Changing a minibinder against ribose 5-phosphate isomerase B

The target is ribose 5-phosphate isomerase B from an unclassified Elusimicrobiota organism, possibly a single domain of it.

Target sequence: MNIAFGCDHAGYKLRDGIINFVESLGHRVIDYGTHSAASCDYTEIAGAVSGAVSSGEVQRGILMCGTGIGMSIAANKFRGVRAAVCWNREVAKLCAEHNNANILCLSARFSKPEDIQDMIEAWIKTPFSPEARHRQRVEKIGKLEEKMCKGRK

Starting binder, 88 residues: SRRRSEAELERLILKAARLYDPEDPDYEKYMAFYLASLGASRRAAKRFAREMHRELRLGNSEEGKRRAAAEFARLVAEDIERQERARQ

Structure prediction before any mutation:
């Protein structure tokens, strides 16, 4: 599948390793940067990746910043985006299986390198559950999103 | 599942050799992650990163980087092949 990737300066030195790993799993990476170690605004990168996922231009995204939290907050402002901050393999597996997360948010500062690969692999390879309870909750999140958009002025 | 040639591994490892600074206290962490991302086992990637770190601290010239990239591309390719045989 096509997977968008973006990071801020905190993730810069892990960037190529993440891209290489995702490609080794048989997927194409669309790289939104950052392309240097210079301090940068993660909101623009989160917007580019999340916009691509929201529009369906790509199927999934990976976002990395210092904690992953800022990327997740920004990403979740986009329609149809379900961004999850993950910190180990089991959480990454469950966010795919139970929440149909289409953006994986990772911490550059607090993730062990081996955990980064484990999280990406588990998230990519774990299908969304066929069980009604998980599918219904994801549908309710979508309806909540629509309701809030209808209430805007 | 995408298998890289030794020549492609060499280009990618040379890129890492140019990217990471041997004086960075996190050098071995970044290089091990990078080598593992190319398919080396985690144990081998950590060992190769330490060995590459030692070599480049002794001589971090462009030629030193090219020599290290060629050496560790071969070692990574051999480790990938070993892993593939072990899965049979």

No affinity measurement supports what follows: the structures and the binding outcomes are all computed predictions.

1. Q: What is the expected binding outcome of S37->H in the binder? A: Probably greatly diminished binding compared with the starting design, our reference. S37, in the binder's second helix, lies against target G17 and F21, and with histidine there the complex has no reliable predicted arrangement. Glycine lets a neighbouring helix approach very closely, so an imidazole ring may simply not fit. The change is dropped.

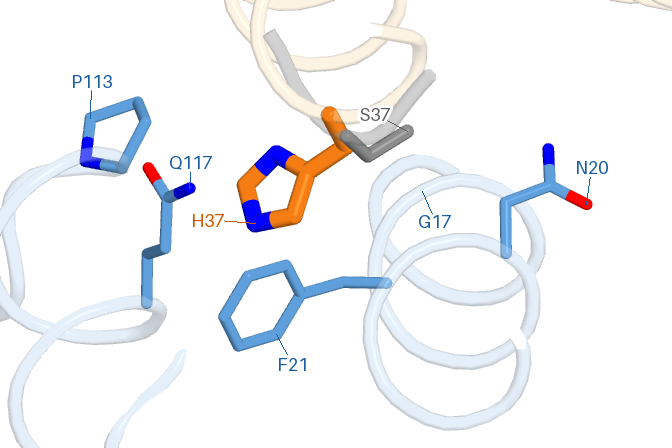
S37->H beside target G17, N20, F21, P113 and Q117, with the old side chain gray, the new one orange and target residues blue. Here and below, any dashes link polar atoms that lie close in one sampled model; the discussion ignores those that don't recur across predictions.

2. Q: Is the K29->R variant predicted to be the better binder here? A: No, predicted worse. Binder K29, in helix 2, rests on target P113. Arginine keeps that contact and hydrogen bonds to the backbone of target A108 and S111, while binder S37 gains a hydrogen bond to target N20. These additions do not explain the decline, but they show that extra hydrogen bonds are no guarantee. K29 stays.

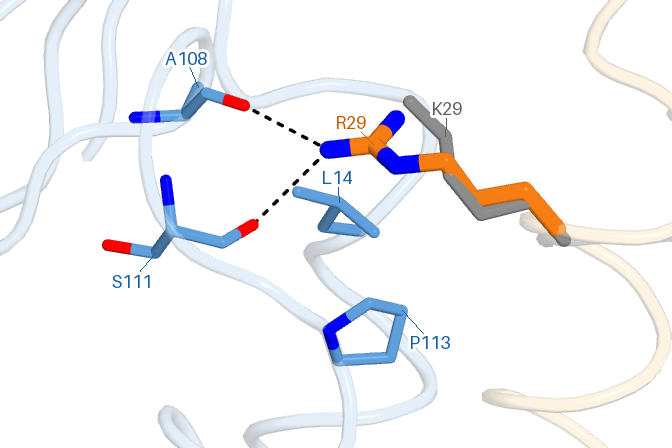
K29->R with target L14, A108, S111 and P113.

3. Q: Is complex formation with the target favoured or disfavoured by A36->V? A: Disfavoured, in the prediction. Binder A36, in helix 2, only grazes target Q117. Valine packs against it, the backbone of binder F33 gains a hydrogen bond to it, and binder S37 meets target N20. Despite the added contact, a branched, nonpolar side chain may be a poor partner for the glutamine's polar amide. The reference stands.

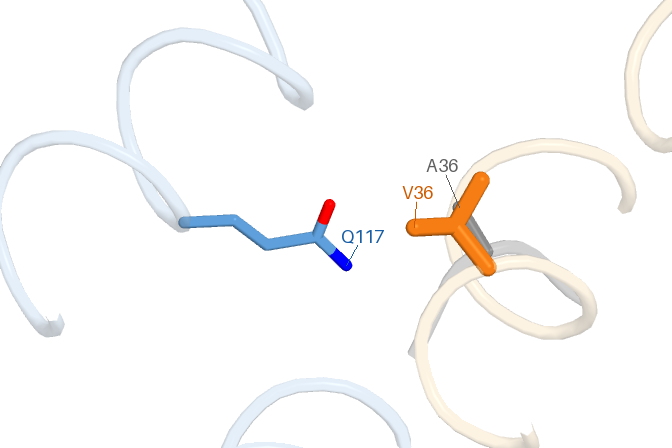
A36->V next to target Q117.

4. Q: What is the expected binding outcome of S37->D? A: Probably much weaker binding. Serine fits against target G17 and F21, whereas aspartate leaves no dependable model of the complex. It is smaller than histidine but still larger than serine, and burying its charge would probably add to the cost. Serine is retained.

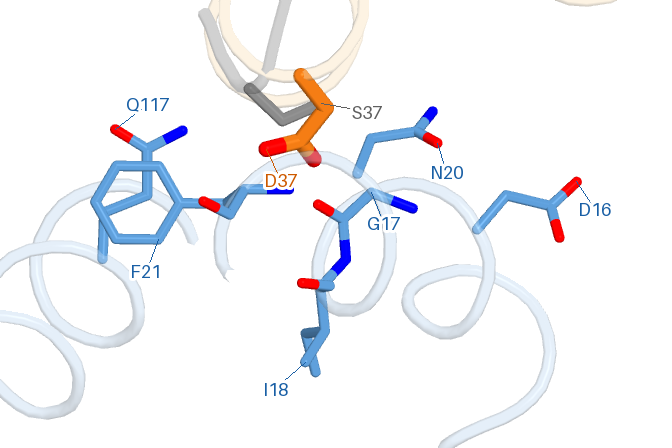
S37->D among target D16, G17, I18, N20, F21 and Q117.

5. Q: Is the L12->I variant predicted to be the better binder? A: No, predicted worse. L12, in the binder's first helix, has no persistent contact with the target, and isoleucine merely brushes target N20. Meanwhile, the salt bridge from binder K15 to target D16 disappears. Branching close to the backbone may shift this helix enough to disturb that pair. The change is discarded.

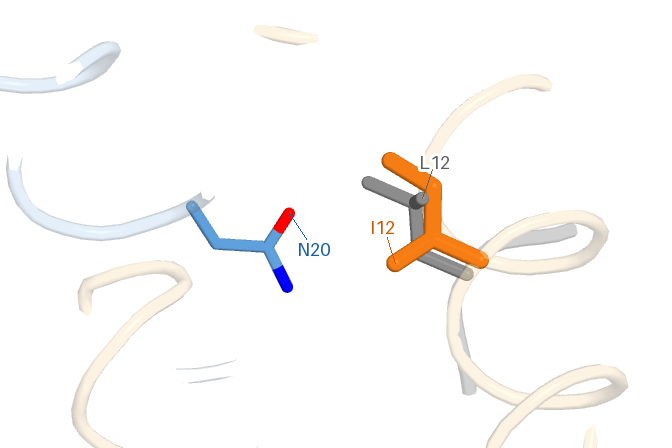
L12->I near target N20.

6. Q: Is complex formation favoured or disfavoured by F33->L? A: The prediction is that it is disfavoured. Binder F33, in helix 2, spans a largely nonpolar patch formed by target L14, G17, I18, P113, I116 and Q117. Leucine no longer reaches I18 or I116. Binder K29 picks up contact with target L14 and hydrogen bonds to the backbone of target A108 and S111, but these apparently cannot replace the ring's fuller coverage. F33 stays.

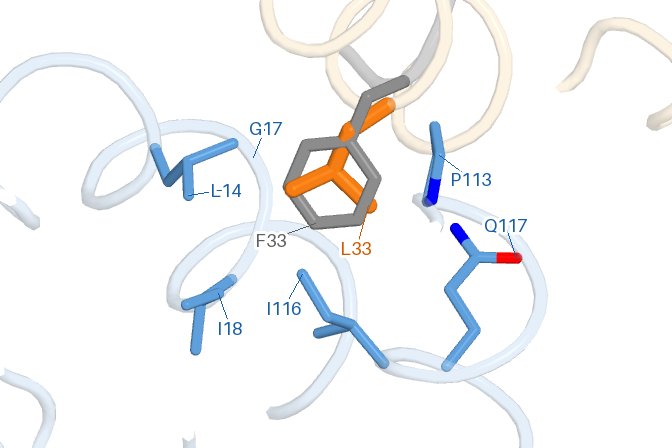
F33->L against target L14, G17, I18, P113, I116 and Q117.

7. Q: What is the expected binding outcome of R2->N? A: Probably unchanged binding. R2, in the loop at the binder's N-terminus, skims target E23 and S24, and asparagine makes no lasting contact. So light a touch seems to contribute little in this design. The reference keeps R2.

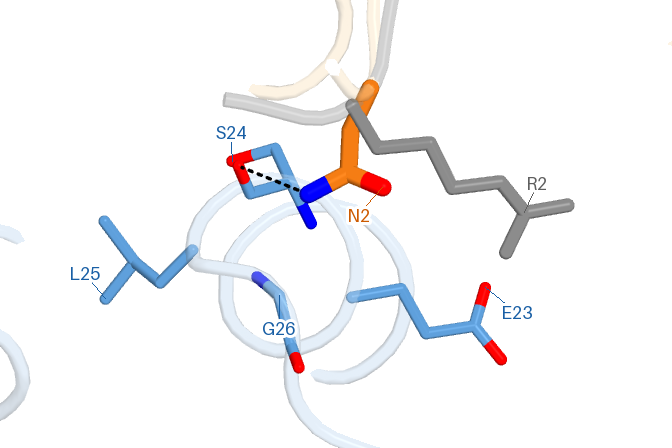
R2->N near target E23, S24, L25 and G26.

8. Q: Is the A36->S variant predicted to be the better binder here? A: Yes, predicted better. Where alanine hardly reaches target Q117, serine forms a hydrogen bond with it. The hydroxyl offers the amide a polar partner with little added bulk, which plausibly explains why serine helps where valine does not. This variant becomes the reference.

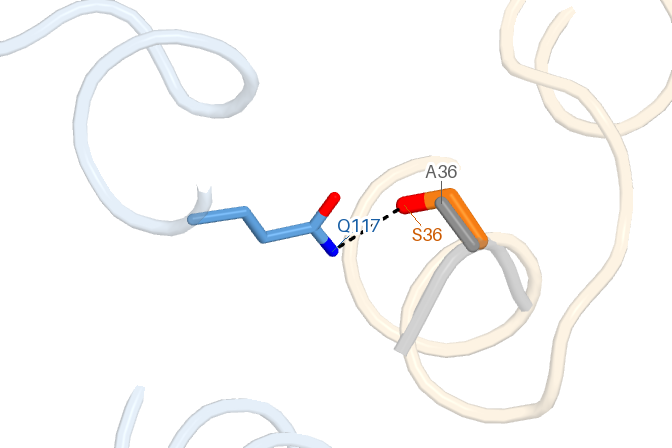
A36->S next to target Q117.

9. Q: Is complex formation favoured or disfavoured by E10->R? A: Neither; it is predicted to be about the same. Neither glutamate nor arginine at this position in binder helix 1 makes steady contact with the target, which is probably why reversing the charge matters so little. The change is not carried forward.

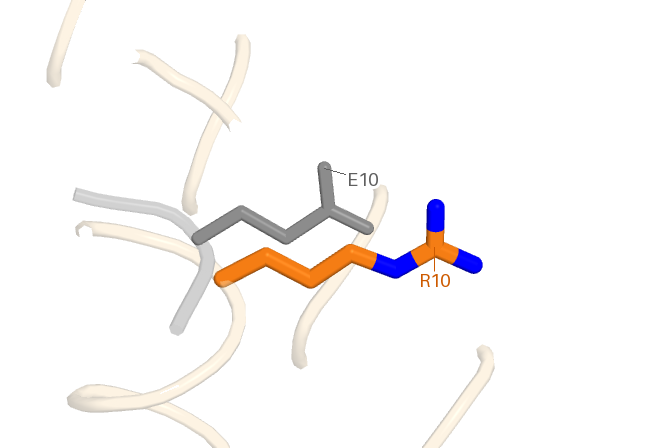
E10->R, with no target residue near enough to be drawn.

10. Q: What is the expected binding outcome of K15->P? A: Probably sharply diminished binding. Binder K15, in helix 1, forms a salt bridge with target D16, while proline makes no steady contact. Farther away, binder L38 loses its packing on target N20, and binder R42 its hydrogen bond to the backbone of target E114. Proline both removes the charge and tends to disrupt a helix, and this trial cannot separate the two effects. K15 remains.

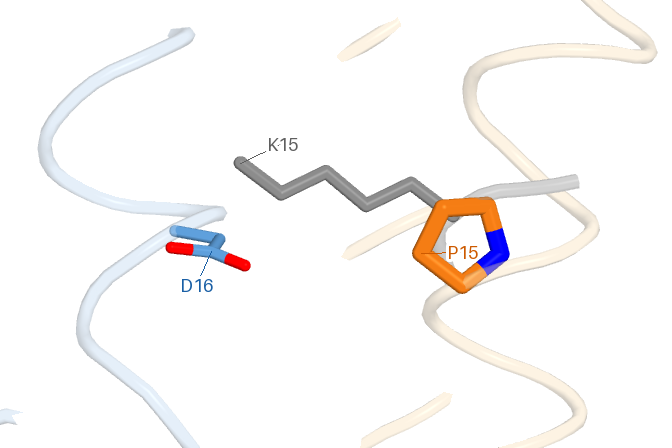
K15->P beside target D16.

11. Q: Is the A16->G variant predicted to be the better binder? A: Yes, predicted better. Neither residue at this position in binder helix 1 contacts the target steadily, so the effect is presumably indirect. Binder L19 gains packing on target D16, and binder S37 rests on target F21 again, as it does in the starting design. Removing a methyl group may let the helices settle differently, though the contacts do not establish the cause. The new reference carries S36 and G16.

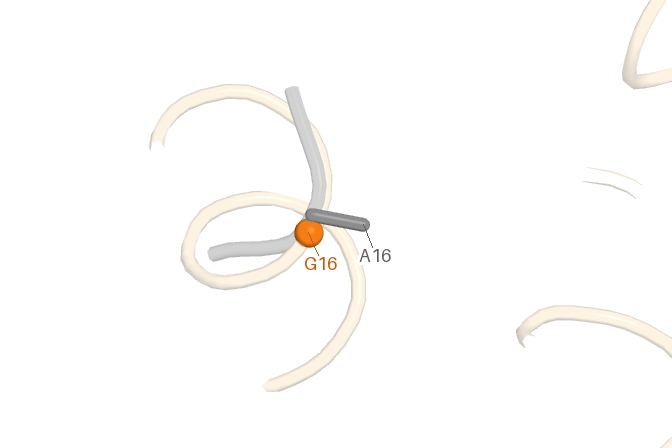
A16->G, with no target residue close enough to appear.

12. Q: Is complex formation favoured or disfavoured by S37->R? A: Strongly disfavoured, by prediction. In the reference, binder S37 packs against target G17 and F21 and hydrogen bonds to the G17 backbone and to target Q117. With arginine, no trustworthy bound arrangement emerges. Histidine, aspartate and arginine differ in charge but are all larger than serine, so lack of room is the simplest shared explanation. The reference stands.

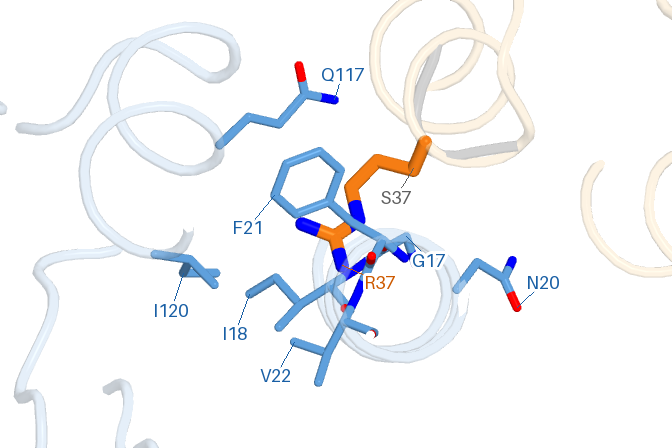
S37->R, overlaid on the reference's pose, among target G17, I18, N20, F21, V22, Q117 and I120.

13. Q: What is the expected binding outcome of S36->Q? A: Probably greatly diminished binding. Glutamine packs against target Q117 but gives up serine's hydrogen bond to it. Binder S37 gains a hydrogen bond to target N20, while a backbone hydrogen bond between binder R2 and target S24 is lost. Taken with valine, this suggests that position 36 needs to stay small, and that polarity alone is not enough. S36 is kept.

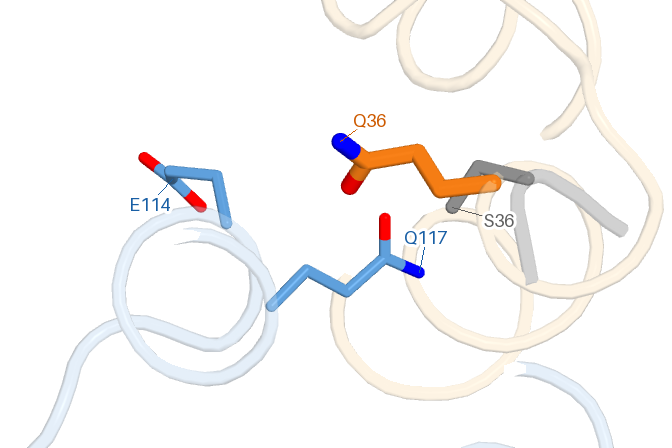
S36->Q with target E114 and Q117.

14. Q: Is the Y34->N variant predicted to be the better binder here? A: Yes, predicted better. Binder Y34, in helix 2, lies against target D16. Asparagine instead hydrogen bonds to target N20, and binder L19 loses its contact with D16. A compact amide probably suits this polar stretch better than a large ring pressed against a carboxylate. N34 joins S36 and G16 in the reference.

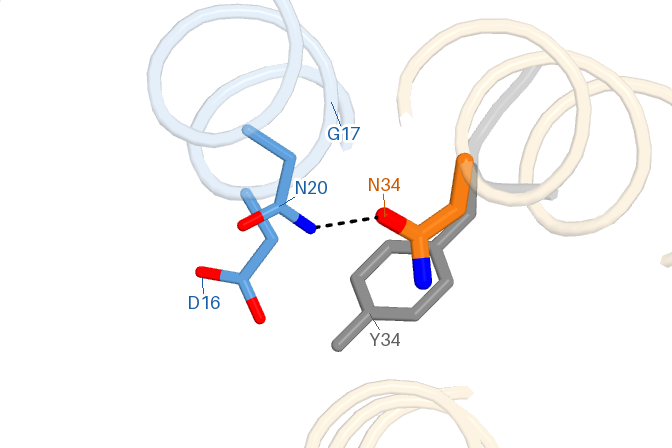
Y34->N beside target D16, G17 and N20.

15. Q: Is complex formation favoured or disfavoured by L38->F? A: Disfavoured, as modelled. In binder helix 2, leucine and phenylalanine both pack on target N20, but with the ring present, binder N34 loses its hydrogen bond to N20. The binder's N-terminus also rearranges: S1 hydrogen bonds to the backbone of target S24, R4 gains packing and a hydrogen bond with N20, and R2 stops packing on S24. The larger side chain may crowd the pairing of N34 with N20. L38 stays.

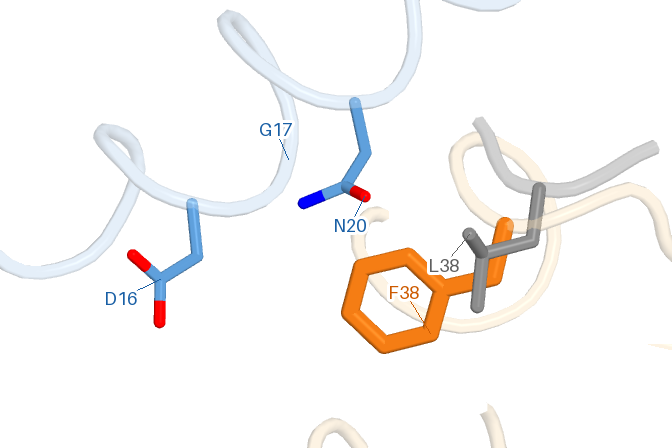
L38->F beside target D16, G17 and N20.

The best design overall is the reference from trial 14, which carries A16->G, Y34->N and A36->S and is predicted to bind far better than the start, with a confidently modelled interface.

Final binder: SRRRSEAELERLILKGARLYDPEDPDYEKYMAFNLSSLGASRRAAKRFAREMHRELRLGNSEEGKRRAAAEFARLVAEDIERQERARQ

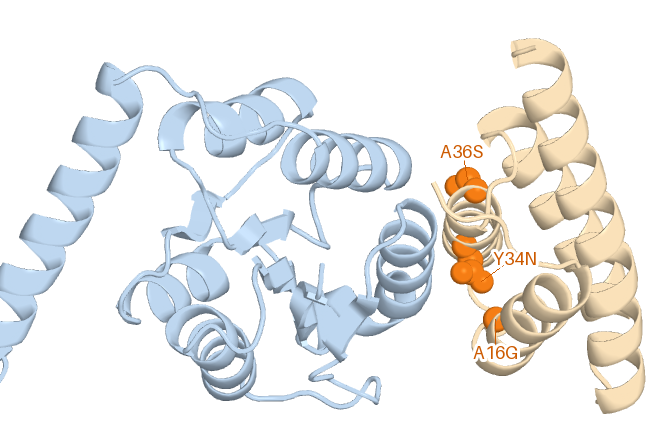
The whole final complex, with the target pale blue, the binder pale orange and the side chains that differ from the start as orange spheres.

What does this target want from a binder? The predictions favour a helix that lays an aromatic ring, F33, across the target patch around L14, I18, P113 and I116, and a very small side chain, S37, against target G17 and F21. Compact polar residues are preferred alongside them: S36 to hydrogen bond with target Q117, and N34 with target N20, with leucine rather than phenylalanine at binder position 38. In the binder's first helix, they favour K15 paired with target D16, leucine over isoleucine at 12 and glycine over alanine at 16.

Lysine is preferred to arginine at binder position 29, beside target P113. Binder L19 on target Y12, Y20 and Y30 around target K13, and the salt bridges from binder D24 to target K13 and binder R42 to target D118 also line the modelled interface, though no trial changes those binder residues. The predictions argue most strongly against larger side chains at binder position 37, glutamine at 36 and proline at 15, and they caution against judging a change by added contacts alone.